User: How can a small helical protein grip a surface that mixes hydrophobic side chains, exposed backbone and charges of both signs? The target is a bacterial (S)-ureidoglycine aminohydrolase cupin domain-containing protein, and the minibinder has 69 residues.

Target: MNISSIIPIGREGRTAFVPPLDSYQILSDSWIEQEFHSLRTRSSQVTVGYWTGEPGRVRIEPWPYTEVCVIKAGRVAVVDSDGRQREFGPGDSFIVPKGFVGEWVTLEPAAKVFIAVE

Starting binder: NPMLAPFKSLEEILEHAQQQIEDGEPEEALQLTIVAKSKAEDEGEDADSPAMNKLRAAIKAAQDAVKAQ

The predicted pose of the binder on its target:
């Protein structure tokens, strides 16, 4: 196995993918996001990629996978069903566990590396 | 990008996306407009440019059409 087996994570050379809209409820006037997948396992149990989004808010009930997020740019927040929130900015890393019920808020134009484990 | 190769301009892409919505293909319109916006970003288009704003409006129109199905 050599250097050609190393897979960069990012948007370069990849087609934007849009998550299915029936996956969440859009709470803002619009919701603009896209994913660039670096790795999807044969069973799709694991997806590794890069995400960008514009300011907006969605409700997800529930998160369908455990998601590791590493924020590369901008600011985002996760809000629980009680309205408590946590905000994350560049350099922050966090996990949203599968089954979490709440909101994702893109507070300003943002980017993240993510790993989704089903 | 192969999806964008048939088109010579942003205006052609936007017209095609609108036609896709009218033809009952709003999911295809959404994918086309997102890919077009992604390419514009890769080419250095300013986030607040008229072109970018047109793409956002087209994306919203496609999203609304998907949700209306």
């Amino acid at each position: 196995m050599n250097i050609s087996s190393i897979i960069p994570i990012g948007r370069e050379g990849r087609t934007a993918f849009v998550p299915p809209l029936d996956s969440y409820q859009i709470l803002s006037d619009s919701w603009i996001e896209q994913e660039f997948h670096s790795l999807r396992t044969r069973s799709s149990q694991v997806t590794v990629g890069y995400w960008t989004g514009e300011p907006g808010r969605v409700r997800i009930e529930p998160w369908p996978y455990t998601e590791v997020c590493v924020i590369k740019a901008g600011r985002v927040a996760v809000v629980d069903s009680d309205g408590r929130q946590r905000e994350f900015g560049p350099g922050d890393s966090f996990i949203v566990p599968k089954g979490f019920v709440g909101e994702w808020v893109t507070l300003e134009p943002a980017a993240k590396v993510f790993i989704a484990v089903e | 990008n192969p999806m964008l190769a048939p088109f010579k301009s942003l205006e052609e892409i936007l017209e095609h996306a609108q036609q896709q919505i009218e033809d009952g293909e709003p999911e295809e319109a959404l994918q086309l407009t997102i890919v077009a916006k992604s390419k514009a970003e890769d080419e250095g288009e300013d986030a607040d440019s008229p072109a970018m704003n047109k793409l956002r409006a087209a994306i919203k129109a496609a999203q609304d059409a998907v949700k209306a199905q």

Model: All structures and effects here are computed by a prediction model, not measured. Binder helix 2 runs past target V18, R11 and E54, while helix 3 lies against target L21 and I32. Each variant is compared with the reference, the best design so far.

User: What do K37Y, S38T, D42E and Q63K do together?

Model: Predicted affinity falls sharply, and no reliable pose emerges. In the reference, binder K37 pairs with target E54, S38 and D42 engage target R11, and Q63 hydrogen-bonds to the backbone of target W31. With all these disturbed at once, no single mutation can be blamed.

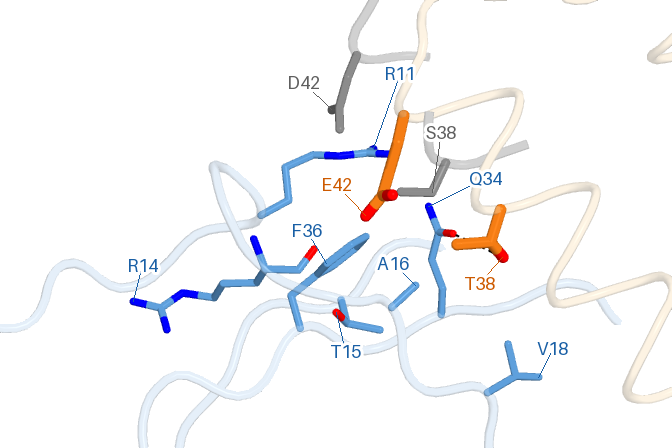
S38T and D42E near target R11, with old side chains gray, new ones orange and target residues blue. Dashes in these pictures mark polar contacts in a single prediction; the description keeps to bonds found in a majority of the models.

User: And E27Q?

Model: It ranks about the same. Neither side chain at this helix 2 position keeps contact with the target, so the charge seems dispensable.

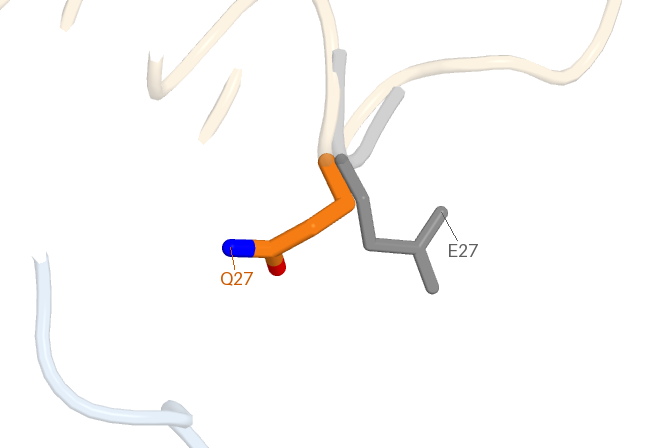
E27Q, with no target residue close enough to draw.

User: What about I34M, K37Q, S38A and R56Y?

Model: Computed binding goes far down, with no dependable placement. Binder I34 packs on target V18 in the reference. The other mutations remove the hydroxyl near target R11 and both positive partners of target E54, plausibly a costly combination.

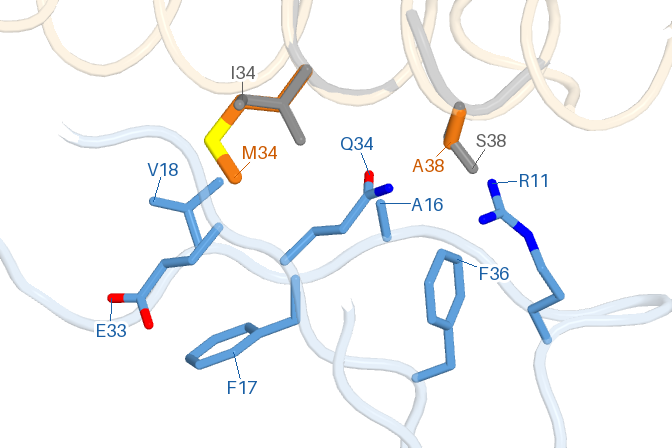
I34M and S38A laid onto the reference pose near target R11 and V18.

User: How does Q63N do alone?

Model: It ranks far lower, and the pose becomes uncertain. From helix 3, binder Q63 both rests on target L21 and bonds to the target W31 backbone. Asparagine keeps the amide but is one carbon shorter, which suggests that reach is critical here.

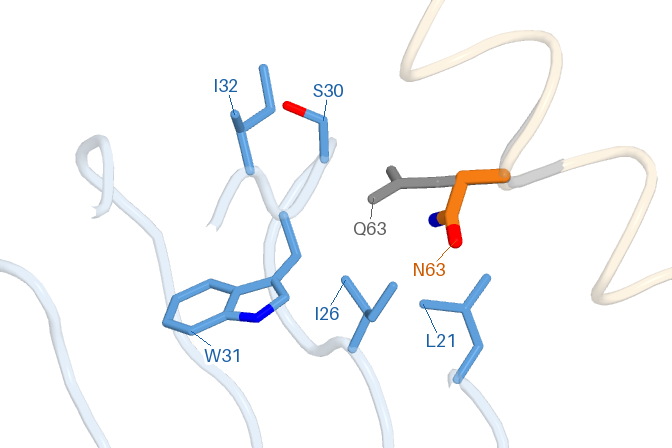
Q63N laid onto the reference pose near target L21 and W31.

User: What follows from L30M, K37R, S38E and R56D?

Model: A steep fall in predicted affinity, with no trustworthy pose. Binder L30 ordinarily covers target V18 and L21, while R56 lies on target I32 and pairs with target E54. Aspartate could turn that attraction into repulsion, though its effect is not isolated.

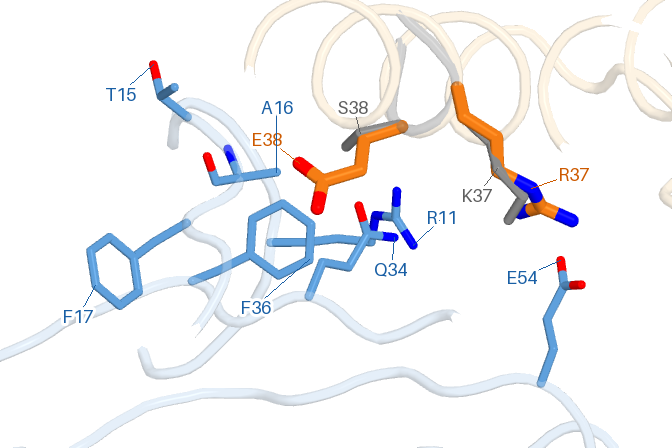
S38E and K37R laid onto the reference pose near target R11 and E54.

User: And E41D?

Model: Computed binding goes up greatly, making this the reference. Binder E41, in helix 2, forms a salt bridge with target R11 and a hydrogen bond with target Q34, but sits near the like charge of target E54. The shorter aspartate only grazes R11 and Q34. Elsewhere, binder I34 gains packing on target A16, and binder K60 leaves target S30. Eased repulsion may help, but the contacts do not clearly explain so large a gain.

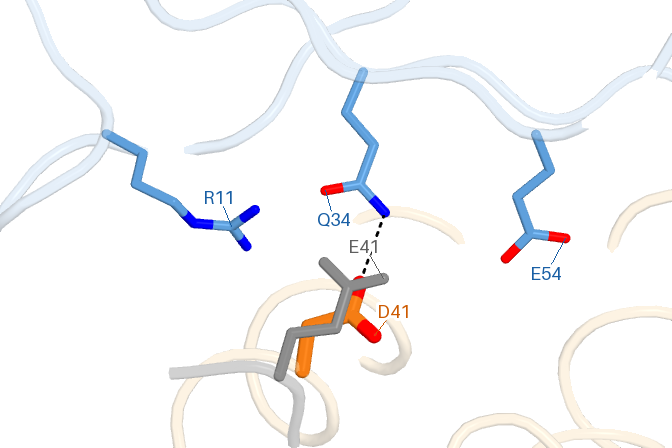
E41D beside target R11, Q34 and E54.

User: What happens with K8D, I34V, D41E and V66I?

Model: Predicted affinity rises plainly, and all four carry into the new reference. Binder V34 keeps target V18 but loses A16, I66 packs on target L21 as valine did, and loop position 8 stays out of contact. Binder Q31 gains a bond to the target V18 backbone, and V35 meets target T15, perhaps because the smaller valine lets helix 2 settle differently.

The restored E41 regains its contacts, including the closeness to target E54, so a good design can evidently carry that repulsion. No mutation earns individual credit.

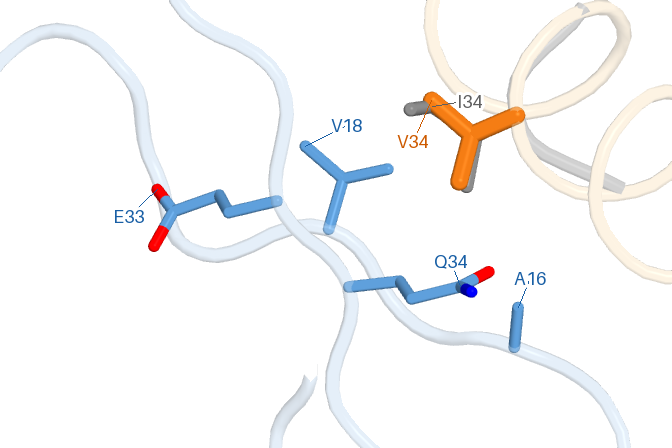
I34V near target A16 and V18.

User: How about R56Q, I59L, Q63Y and I66V?

Model: The variant ranks much lower and cannot be placed reliably. These mutations rework helix 3, where binder R56 and I59 cover target I32, and Q63 and I66 cover target L21. Losing the charge at 56 and the amide at 63 may matter more than the two conservative swaps.

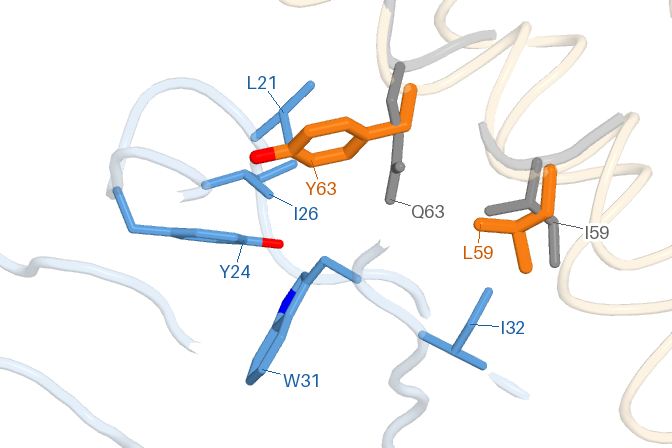
Q63Y and I59L laid onto the reference pose near target L21, W31 and I32.

User: And A5E?

Model: Computed binding holds level. This binder loop position has no lasting target contact with either residue, and the reference stays.

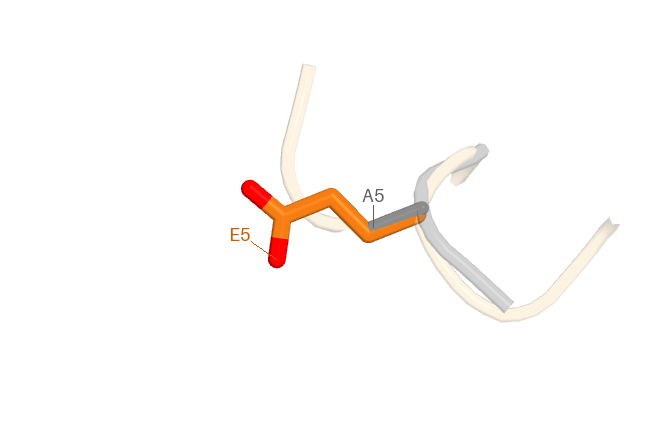
A5E, with no target residue within drawing range.

User: What do L30Y, R56Q, I59M and Q63M give?

Model: Predicted affinity drops heavily, leaving the pose unresolved. Binder L30 and I59 normally pack on target V18 and I32. Methionine at 63 has roughly glutamine's length but lacks its amide, so reach alone may not suffice, although R56 also loses its charge.

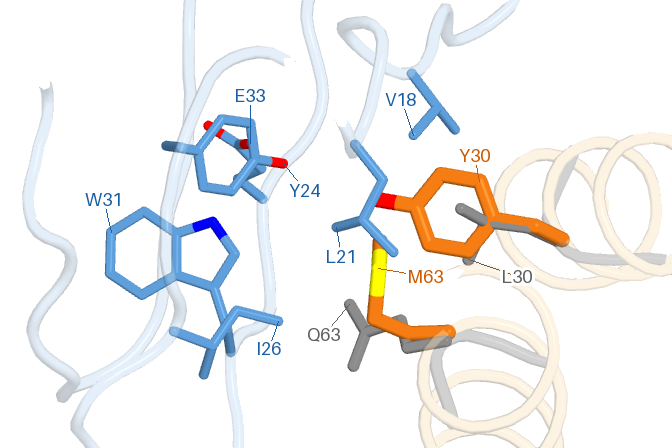
Q63M and L30Y laid onto the reference pose near target V18, L21 and W31.

User: What about T33L?

Model: The ranking hardly moves. Although it lies in helix 2, binder position 33 makes no steady target contact before or after, so the extra hydrophobic surface apparently goes unused.

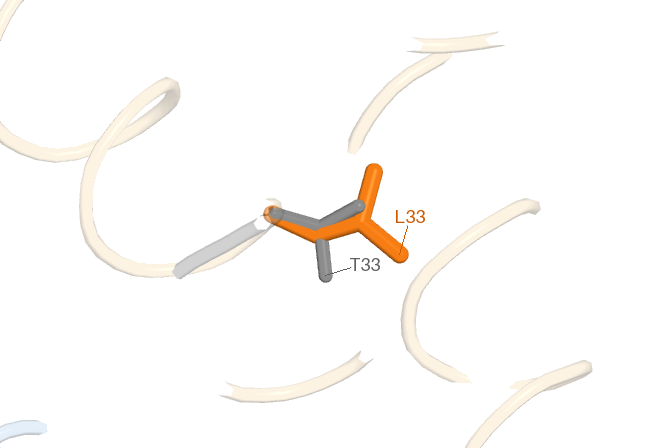
T33L, with no target residue near enough to show.

User: And L30E, V34A, E41L and Q63R?

Model: Down goes computed binding, by a wide margin, with no convincing pose. Binder L30 and V34 shelter target V18, a job poorly suited to a charged glutamate and a small alanine. The acid facing target R11 from position 41 and the amide at 63 disappear too.

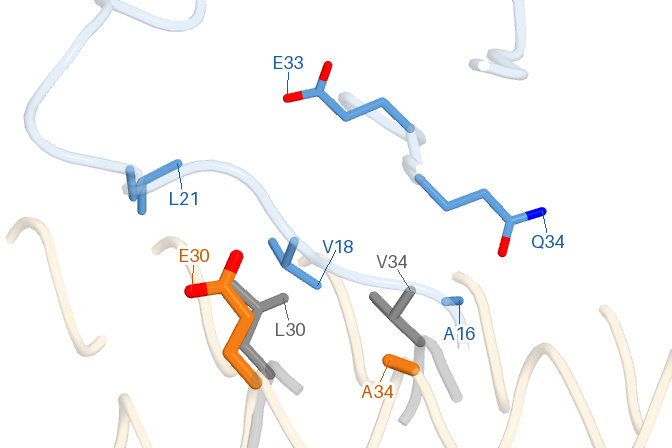
V34A and L30E laid onto the reference pose near target V18 and L21.

User: How do E41K, D42E, R56Y and I66V fare?

Model: They rank far lower, with the placement uncertain. Binder E41 and D42 both pair with target R11 in the reference, so lysine at 41 may repel a former partner. Tyrosine at 56 also cannot keep the salt bridge to target E54.

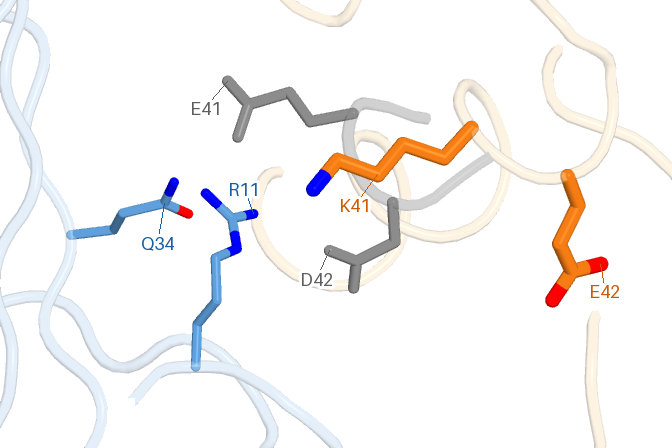
E41K and D42E laid onto the reference pose near target R11 and Q34.

User: What about V34I, R56L, I59A and K67E?

Model: Predicted affinity falls a long way, and no firm pose results. Isoleucine at binder position 34 appears in earlier references, making it a weaker suspect. R56L removes a partner of target E54, I59A shrinks the cover on target I32, and K67E replaces a lysine that touches target L21 and bonds to the target Y24 backbone.

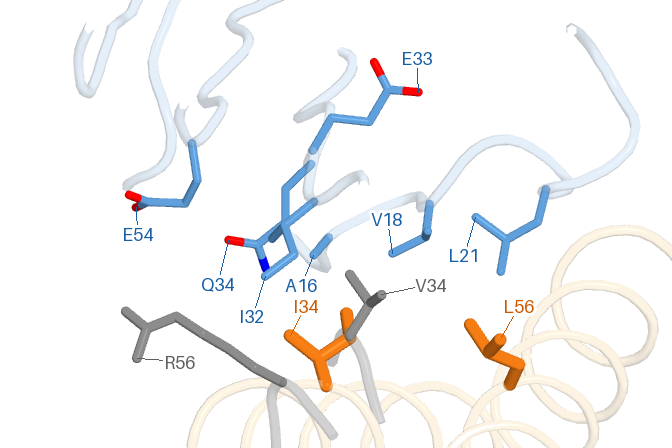
V34I and R56L near target V18, I32 and E54.

User: And V34W, K37L, K60H and Q63M?

Model: Computed binding goes sharply down, without a dependable pose. Tryptophan may crowd target V18. The other mutations replace the binder side chains that bond to target E54 and to the backbone of target D29 and W31, so several causes are possible.

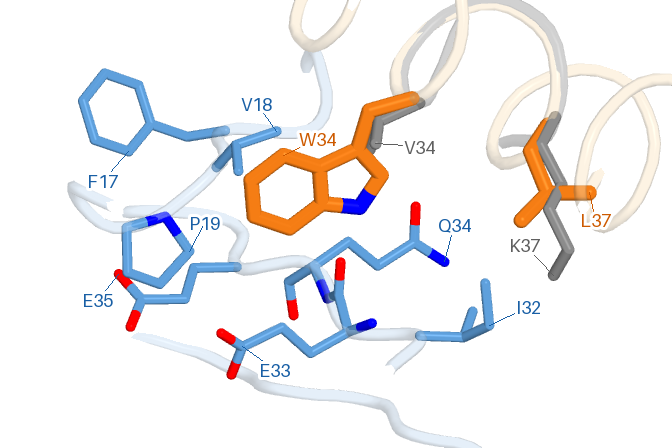
V34W and K37L laid onto the reference pose near target V18 and I32.

User: What does K67M do?

Model: Predicted affinity is essentially unchanged, so lysine stays. Methionine gives up the bond to the target Y24 backbone, keeps target L21 and adds packing on target I26. The trade appears even.

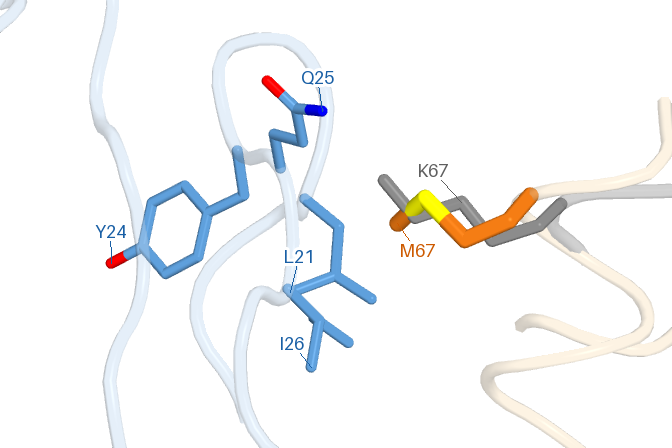
K67M beside target L21, Y24 and I26.

User: How about S38Y, D42E, R56Y and K67Y?

Model: This ranks far lower, although it has a modelled pose. Binder Y38 trades the hydrogen bond to target R11 for packing on target I32 and Q34, while E42 keeps its salt bridge. Y56 retains target I32 but loses E54, and Y67 keeps the lysine's contacts while adding target I26.

Despite further new packing, the binder also loses its contacts with target T15 and the bond from Q31 to the target A16 backbone. Added hydrophobic contact does not seem to repay the lost polar bonds.

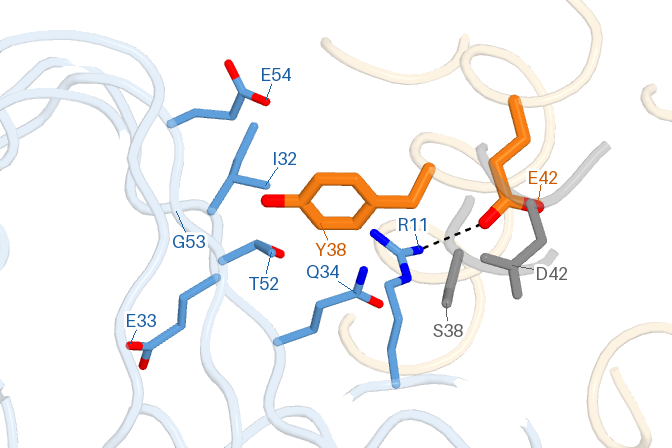
S38Y and D42E near target R11, I32 and Q34.

User: Which design is best overall?

Model: The one carrying K8D, I34V and V66I, with position 41 back at glutamate. It ranks far higher than the start, and its interface is predicted with confidence.

Final binder: NPMLAPFDSLEEILEHAQQQIEDGEPEEALQLTVVAKSKAEDEGEDADSPAMNKLRAAIKAAQDAIKAQ

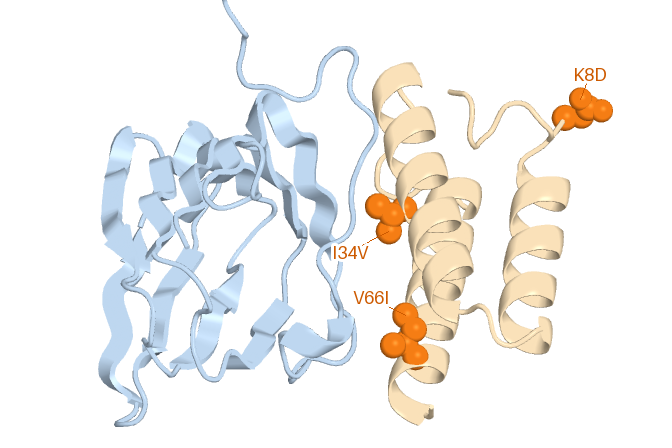
The final complex, with the target pale blue, the binder pale orange and side chains that differ from the start as orange spheres.

User: So what does this target want from a binder?

Model: The predictions favor modest hydrophobic side chains framed by well-placed polar groups. Binder L30 and V34 cover target V18, V35 meets target T15, I59 covers target I32, and I66 covers target L21. Binder S38, E41 and D42 offer a hydroxyl and acids to target R11, while K37 and R56 offer positive charge to target E54. Binder Q31, K60 and Q63 bond to exposed target backbone. Most of these preferences are inferred from grouped mutations.

The clearest need is glutamine at binder position 63, where shortening alone is very costly. Arginine at 56 also looks important, since every variant replacing it ranks far lower, though always alongside other mutations. Position 41 accepts either acid, and 5, 27, 33 and 67 tolerate the substitutions tried. The predictions argue against shortening Q63, stripping the charged partners of target R11 and E54, or exchanging polar bonds for aromatic bulk at several positions at once.